Biochemist: The target is a DUF493 domain-containing protein from a Bacteroidota bacterium, possibly just one domain of it, and the binder is a three-helix miniprotein.

Target: MTKNNGSNGKSNLFKKQGPSQPVDMQGQNLKFPVTFNLKAVMTGTRFDDDNKQDIVSVFMKLDIAYTYLDKKISKNGTYTSFTYKVTLGSKNQMYKMYEELRTIENLKFAL

Starting binder: MEETVRELLRLFRRMQRTFERDEEEYYRALSRFLELFERARREASPDEYYSIIGRLIELSQNN

What does the site look like?

Structural biologist: The target offers a hydrophobic surface made of Phe36, Phe109 and Leu111 on its strands, Met94, Tyr95 and Tyr98 on a helix, and Leu30 on a loop. Beside it lies a more polar stretch from Lys72 to Ser81. All the structures and binding outcomes here are predictions, with no affinity measurements behind them.

Biochemist: The starting binder is our first reference. What does Pro46Ile do?

Structural biologist: Pro46, in the binder's third helix, has no lasting contact with the target. The mutation is predicted to destabilize the complex. Isoleucine makes none either, so contacts offer no explanation; proline may help the helix start.

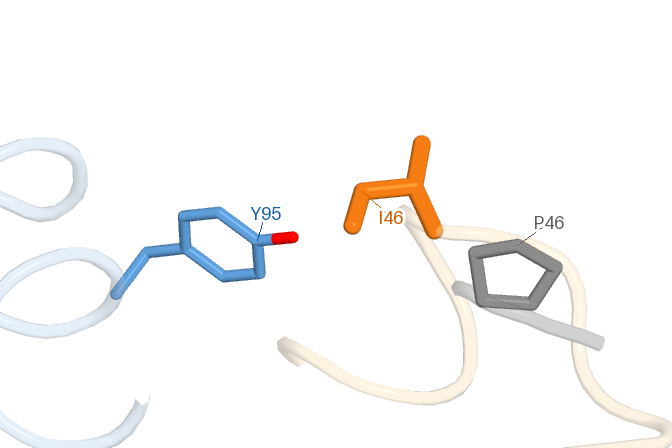
Pro46Ile near target Tyr95, with the old side chain gray, the new one orange and target residues blue. These views use one predicted model apiece and draw its polar contacts as dashes; some don't hold up in repeat predictions, and the text doesn't count them.

Biochemist: And Arg55Lys, further along that helix?

Structural biologist: Arg55 only grazes target Gly27. Predicted stability is about the same. Lysine keeps the charge but makes no persistent contact, and binder Ser51 leaves target Gln28, so these peripheral contacts seem to matter little.

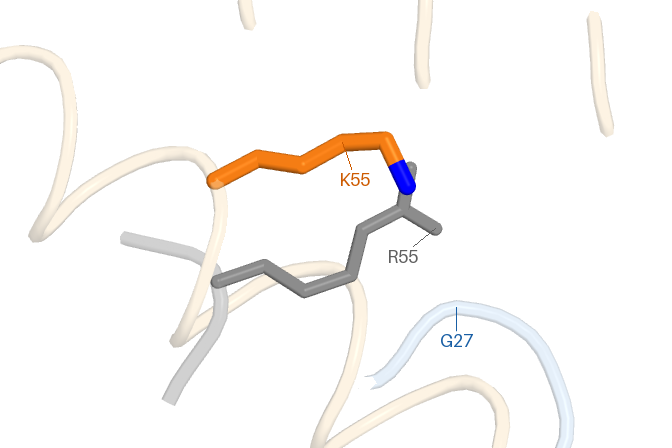
Arg55Lys beside target Gly27.

Biochemist: What about Glu23Gln + Glu48Gly?

Structural biologist: Glu23, in the second helix, forms a salt bridge with target Lys72, lies against Ser74 and Lys75, and hydrogen-bonds to the Lys75 backbone. Glu48, in the third, has no regular partner. Together the mutations are predicted to destabilize the complex. The binder shifts, and Gln23 hydrogen-bonds to the backbone of target Ile73 and Lys75, without the salt bridge. Gly48 just brushes target Leu13. Either the lost charge or a helix-weakening glycine could be responsible.

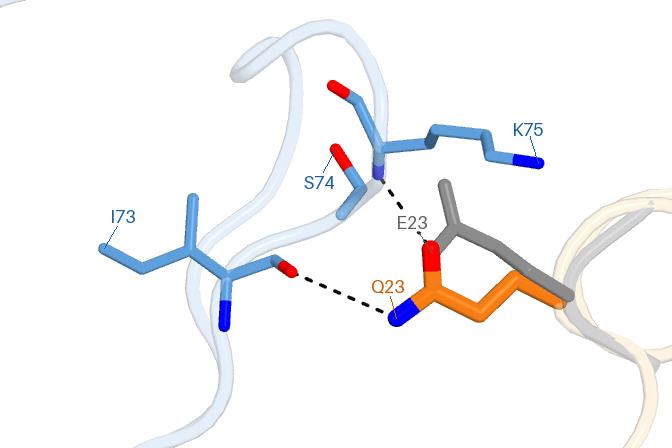
Glu23Gln with target Ile73, Ser74 and Lys75, the old binder overlaid on the new pose.

Biochemist: How does Glu58Ile fare?

Structural biologist: Glu58, in the third helix, rests against target Gln26 and Leu30. This mutation is predicted to stabilize the complex, and it enters the reference. Ile58 meets target Gly27 and Leu30, and binder Arg55 settles against Gly27. An uncharged side chain probably suits the greasy Leu30 better than a carboxylate does.

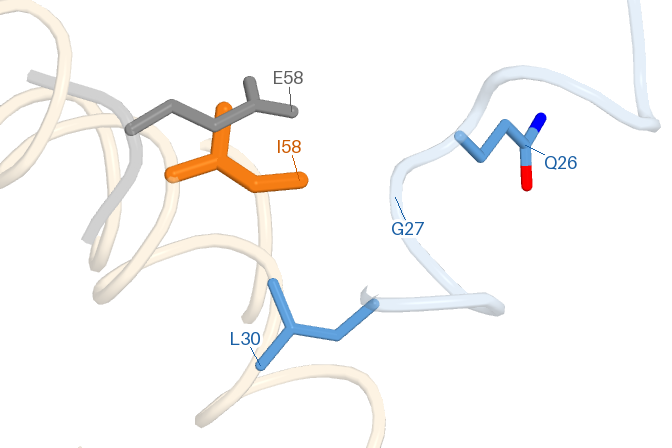
Glu58Ile with target Gln26, Gly27 and Leu30.

Biochemist: What happens with Glu24Ala + Tyr27His?

Structural biologist: Both are in the second helix, where Glu24 has no stable contact and Tyr27 leans on target Ser74 and Tyr79. The pair is predicted to stabilize the complex, so both are carried forward. His27 hydrogen-bonds to Tyr79, while Ala24 stays out of contact. As the binder shifts, its Phe19 leaves target Lys39, gains Ile73 and Ser74, and forms a backbone hydrogen bond with Lys75. The smaller ring may allow a better fit, though neither mutation is tested alone. Glu23 loses its salt bridge here too, so that bridge looks dispensable.

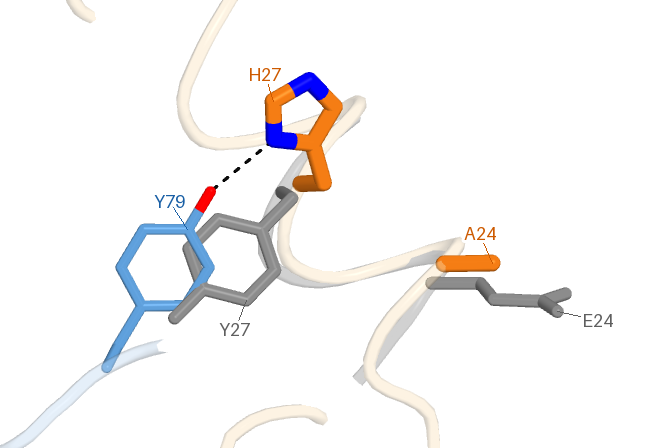
Glu24Ala + Tyr27His with target Tyr79, the old binder overlaid on the new pose.

Biochemist: What does the next round show for Ile53Ala?

Structural biologist: Ile53, in the third helix, sits against target Tyr98. Shortening it is predicted to destabilize the complex. Alanine scarcely reaches target Met94 and Leu111, and binder Glu23 loses its hydrogen bond to the Lys75 backbone. A methyl group is probably too small to fill this hydrophobic space.

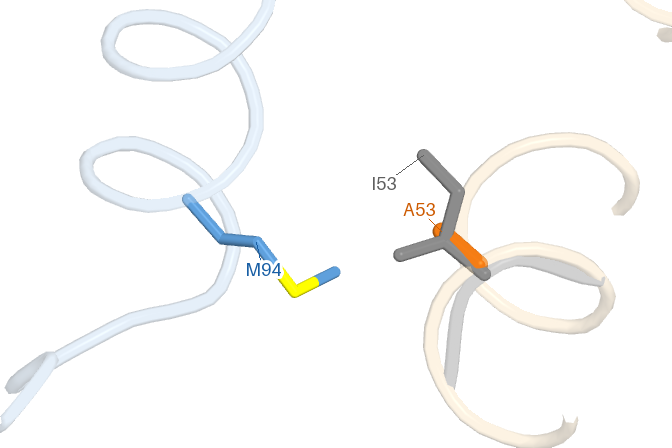
Ile53Ala near target Met94, the old binder overlaid on the new pose.

Biochemist: And Met15Ile, in the first helix?

Structural biologist: Met15 contacts target Phe109. The complex is predicted to be about as stable as the reference. Ile15 loses that contact, but the binder moves: its Tyr49 reaches target Tyr95, and its Tyr50 hydrogen-bonds to the backbone of target Leu30. Such gains may offset the losses, which include contacts with target Lys72, Lys75 and Tyr79.

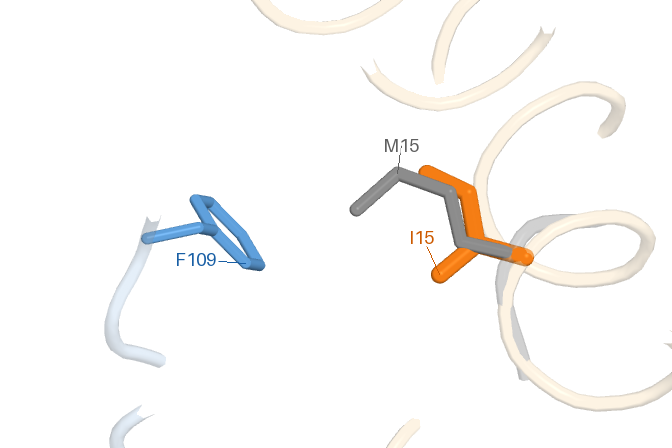
Met15Ile beside target Phe109.

Biochemist: What about Ile57Val?

Structural biologist: Ile57, in the third helix, touches target Leu30 and Phe36. Predicted stability hardly changes. Valine gives up Leu30 but holds Phe36, so a smaller branched hydrophobe seems sufficient. The Glu23 bond to target Lys75 goes again, suggesting it was not the main problem with Ile53Ala.

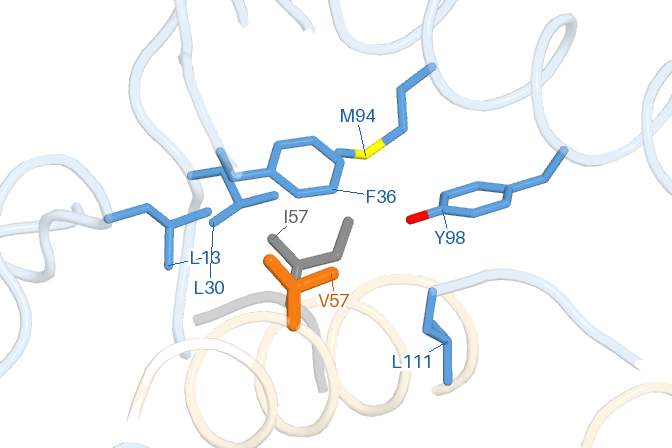
Ile57Val among target Leu30, Phe36, Met94, Tyr98 and Leu111.

Biochemist: And Asn63Arg, at the binder's C-terminus?

Structural biologist: In the current reference, Asn63 has no settled contact. The mutation is predicted to be neutral. Arginine only skims target Asp24, probably too fleetingly for the opposite charges to help.

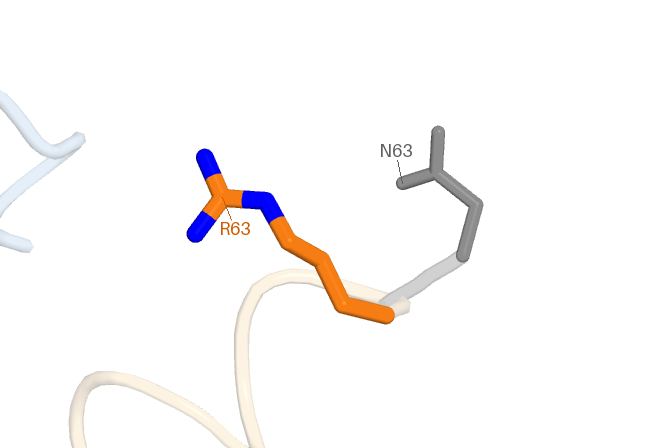
Asn63Arg, the old binder overlaid on the new pose, with no target residue close enough to draw.

Biochemist: How about Asp47Glu?

Structural biologist: Asp47, early in the third helix, is just within reach of target Lys91. The prediction shows no real change in stability. The longer glutamate does form a salt bridge with Lys91, but water probably competes well with a pair at the interface's edge.

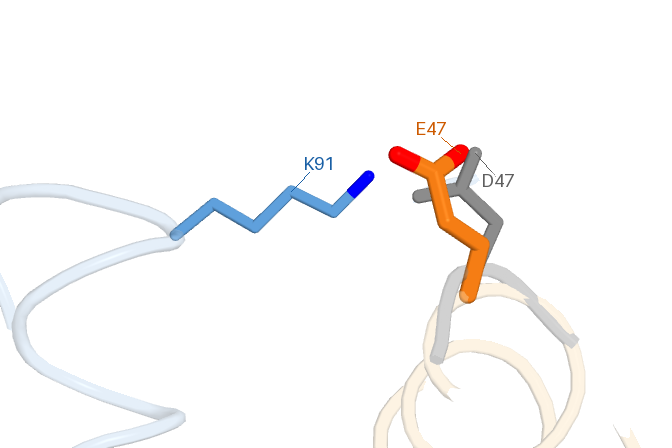
Asp47Glu with target Lys91.

Biochemist: What does Glu20Gln do?

Structural biologist: Glu20, in the loop after the first helix, lies against target Lys72. Stability is predicted to stay level. The binder shifts, and Gln20 and Glu23 hydrogen-bond to the backbone of target Ile73 and Thr78, respectively. Meanwhile, Phe19 leaves target Thr80 and Ile58 leaves target Leu30, so the changes may cancel.

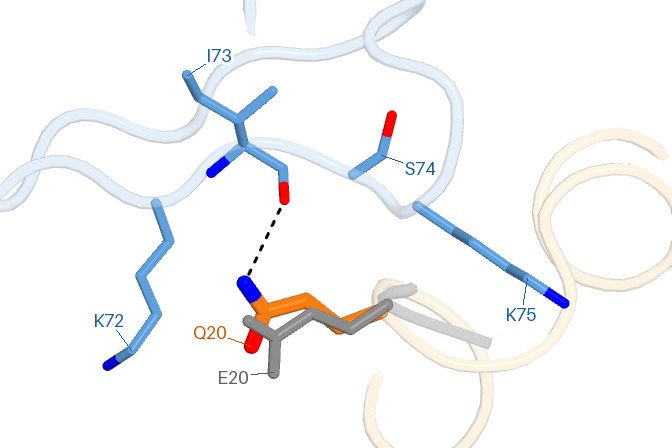
Glu20Gln with target Lys72 through Lys75, the old binder overlaid on the new pose.

Biochemist: What happens with Ile58His?

Structural biologist: In the reference, Ile58 contacts target Val23 and Leu30. Histidine is predicted to stabilize the complex and is carried forward. It lies against target Gln28. Binder Tyr49 takes over target Tyr95 from Tyr50, which now nestles against target Leu30 and hydrogen-bonds to its backbone, while contacts with target Lys72 and Lys75 are lost. Since both isoleucine and histidine improve on glutamate, this spot may prefer no negative charge, with a polar ring suiting Gln28 especially well.

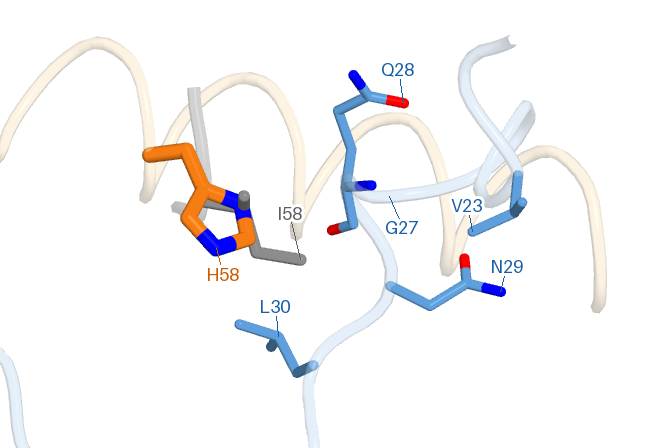
Ile58His with target Val23, Gln28 and Leu30.

Biochemist: And Glu35Ala + His58Ile?

Structural biologist: Glu35, in the second helix, has no consistent target partner, and His58 rests on target Gln28. The combination is predicted to destabilize the complex. Ala35 makes no contact, and Ile58 touches target Gln28 and Leu30. The binder shifts, undoing the new Tyr49 and Tyr50 contacts. That fits the previous round, although Glu35Ala could contribute.

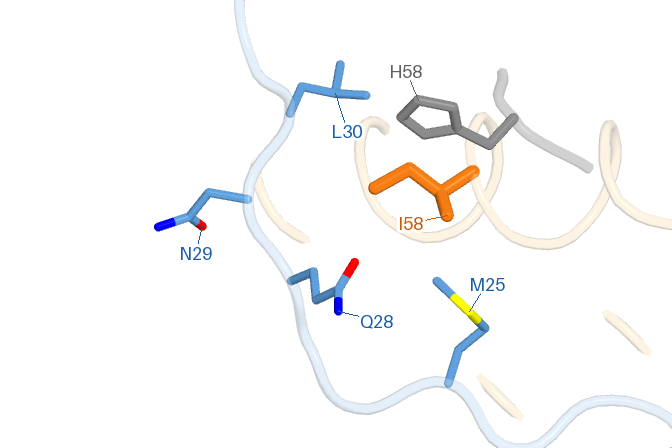
His58Ile with target Gln28 and Leu30, the old binder overlaid on the new pose.

Biochemist: What about Arg41Tyr?

Structural biologist: Arg41, in the second helix, lies against target Arg102, bringing like charges together. Tyrosine is predicted to destabilize the complex greatly. It finds no lasting contact, and binder His58 loses target Gln28, although binder Glu38 gains a salt bridge with Arg102. Arginines can stack despite their charge, so the original pairing may be useful, or Arg41 may support the binder's own fold.

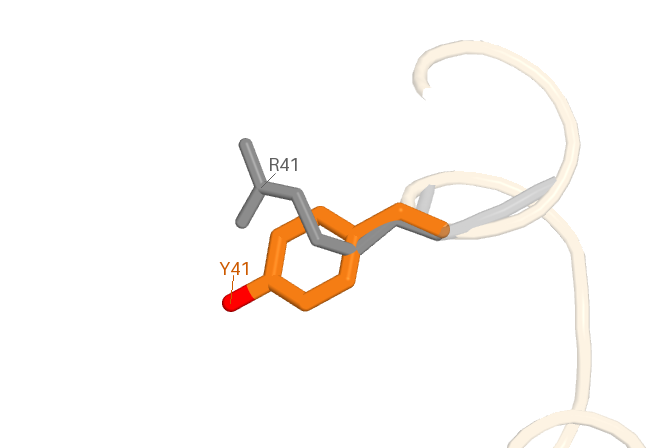
Arg41Tyr, the old binder overlaid on the new pose, with no target residue close enough to draw.

Biochemist: And Leu34Ala, in the same helix?

Structural biologist: Leu34 presses against target Phe109. A large destabilization of the complex is predicted. Alanine cannot reach the ring. Binder Ile53 also moves from target Met94 to Tyr98, and Tyr50 loses its hydrogen bond to target Leu30. Leucine's bulk probably both covers Phe109 and helps position the helices.

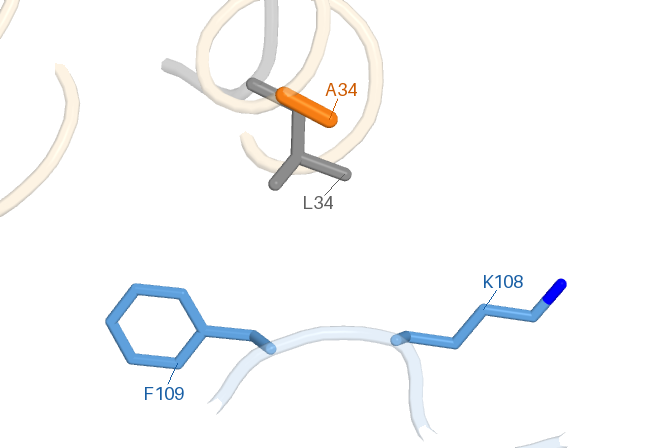
Leu34Ala beside target Lys108 and Phe109.

Biochemist: What do Arg41Tyr + Pro46Ile do together?

Structural biologist: Arg41 lies against target Arg102, and Pro46 now grazes target Tyr95. The pair is predicted to destabilize the complex, though less severely than Arg41Tyr alone. Ile46 has no steady contact, but Tyr41 now rests on Tyr95 and hydrogen-bonds to it and to target Glu99. That may soften the damage, yet binder Tyr50 loses its bond to target Leu30 and its contact with Phe32, and Ile53 leaves Met94.

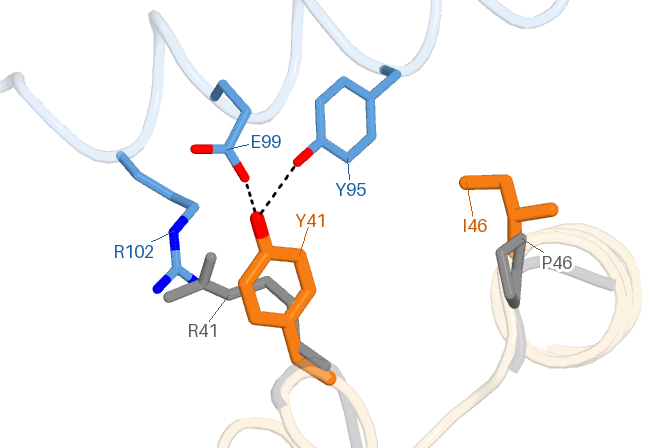
Arg41Tyr + Pro46Ile with target Tyr95, Glu99 and Arg102, the old binder overlaid on the new pose.

Biochemist: And Leu9Gln + His58Ile?

Structural biologist: Leu9, in the first helix, has no regular contact with the target, while His58 touches target Gln28. These mutations are predicted to destabilize the complex. Neither new residue holds a contact, and salt bridges gained with target Lys91, Glu99 and Arg102 evidently do not compensate. Losing histidine may be the cause, or glutamine may weaken the binder's core.

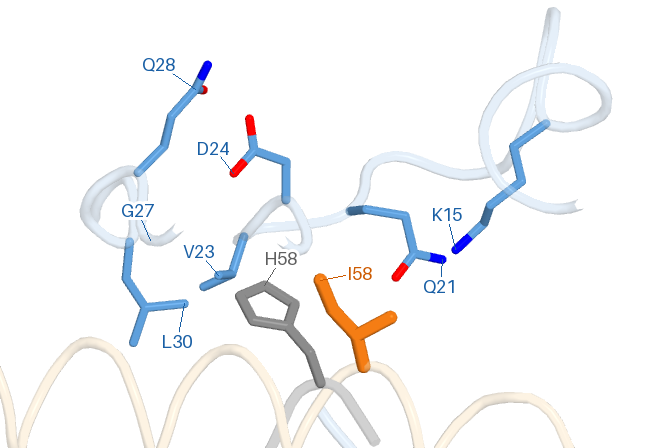
His58Ile near target Val23, Gln28 and Leu30.

Biochemist: Which design comes out best overall?

Structural biologist: The one carrying Glu24Ala + Tyr27His + Glu58His relative to the start. It is predicted to form a far more stable complex than the starting binder, and its interface is modelled with confidence.

Final binder: MEETVRELLRLFRRMQRTFERDEAEYHRALSRFLELFERARREASPDEYYSIIGRLIHLSQNN

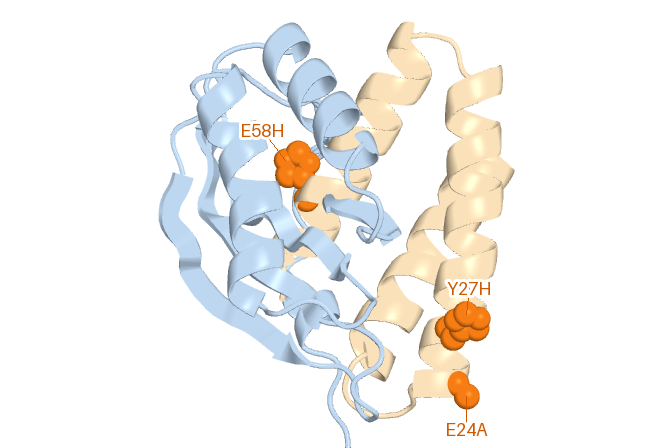
The final complex, with the target pale blue, the binder pale orange and side chains that differ from the start as orange spheres.

Biochemist: So what does this target want from a binder?

Structural biologist: The predictions favor bulky hydrophobic side chains at the center, particularly binder Leu34 on target Phe109 and Ile53 near target Met94 and Tyr98. Binder Phe12, Leu30 and Leu56 add cover over Phe109 and Leu111, though they are never varied. Position 57 accepts isoleucine or valine against target Phe36, and position 15 tolerates methionine or isoleucine.

Around that center, they favor rings and hydrogen bonds. Binder His58 lies on target Gln28, with Tyr49 on target Tyr95 and Tyr50 on target Leu30. At the other edge, binder Phe19 and Glu23 grip the stretch around target Ser74, and His27, introduced together with Ala24, bonds to target Tyr79.

They also favor keeping binder Arg41, despite its like-charged neighbor, and Pro46. They argue against alanine at 34 or 53, glutamate at 58, and Glu23Gln + Glu48Gly as a pair. Extra salt bridges at the rim bring no evident predicted gain.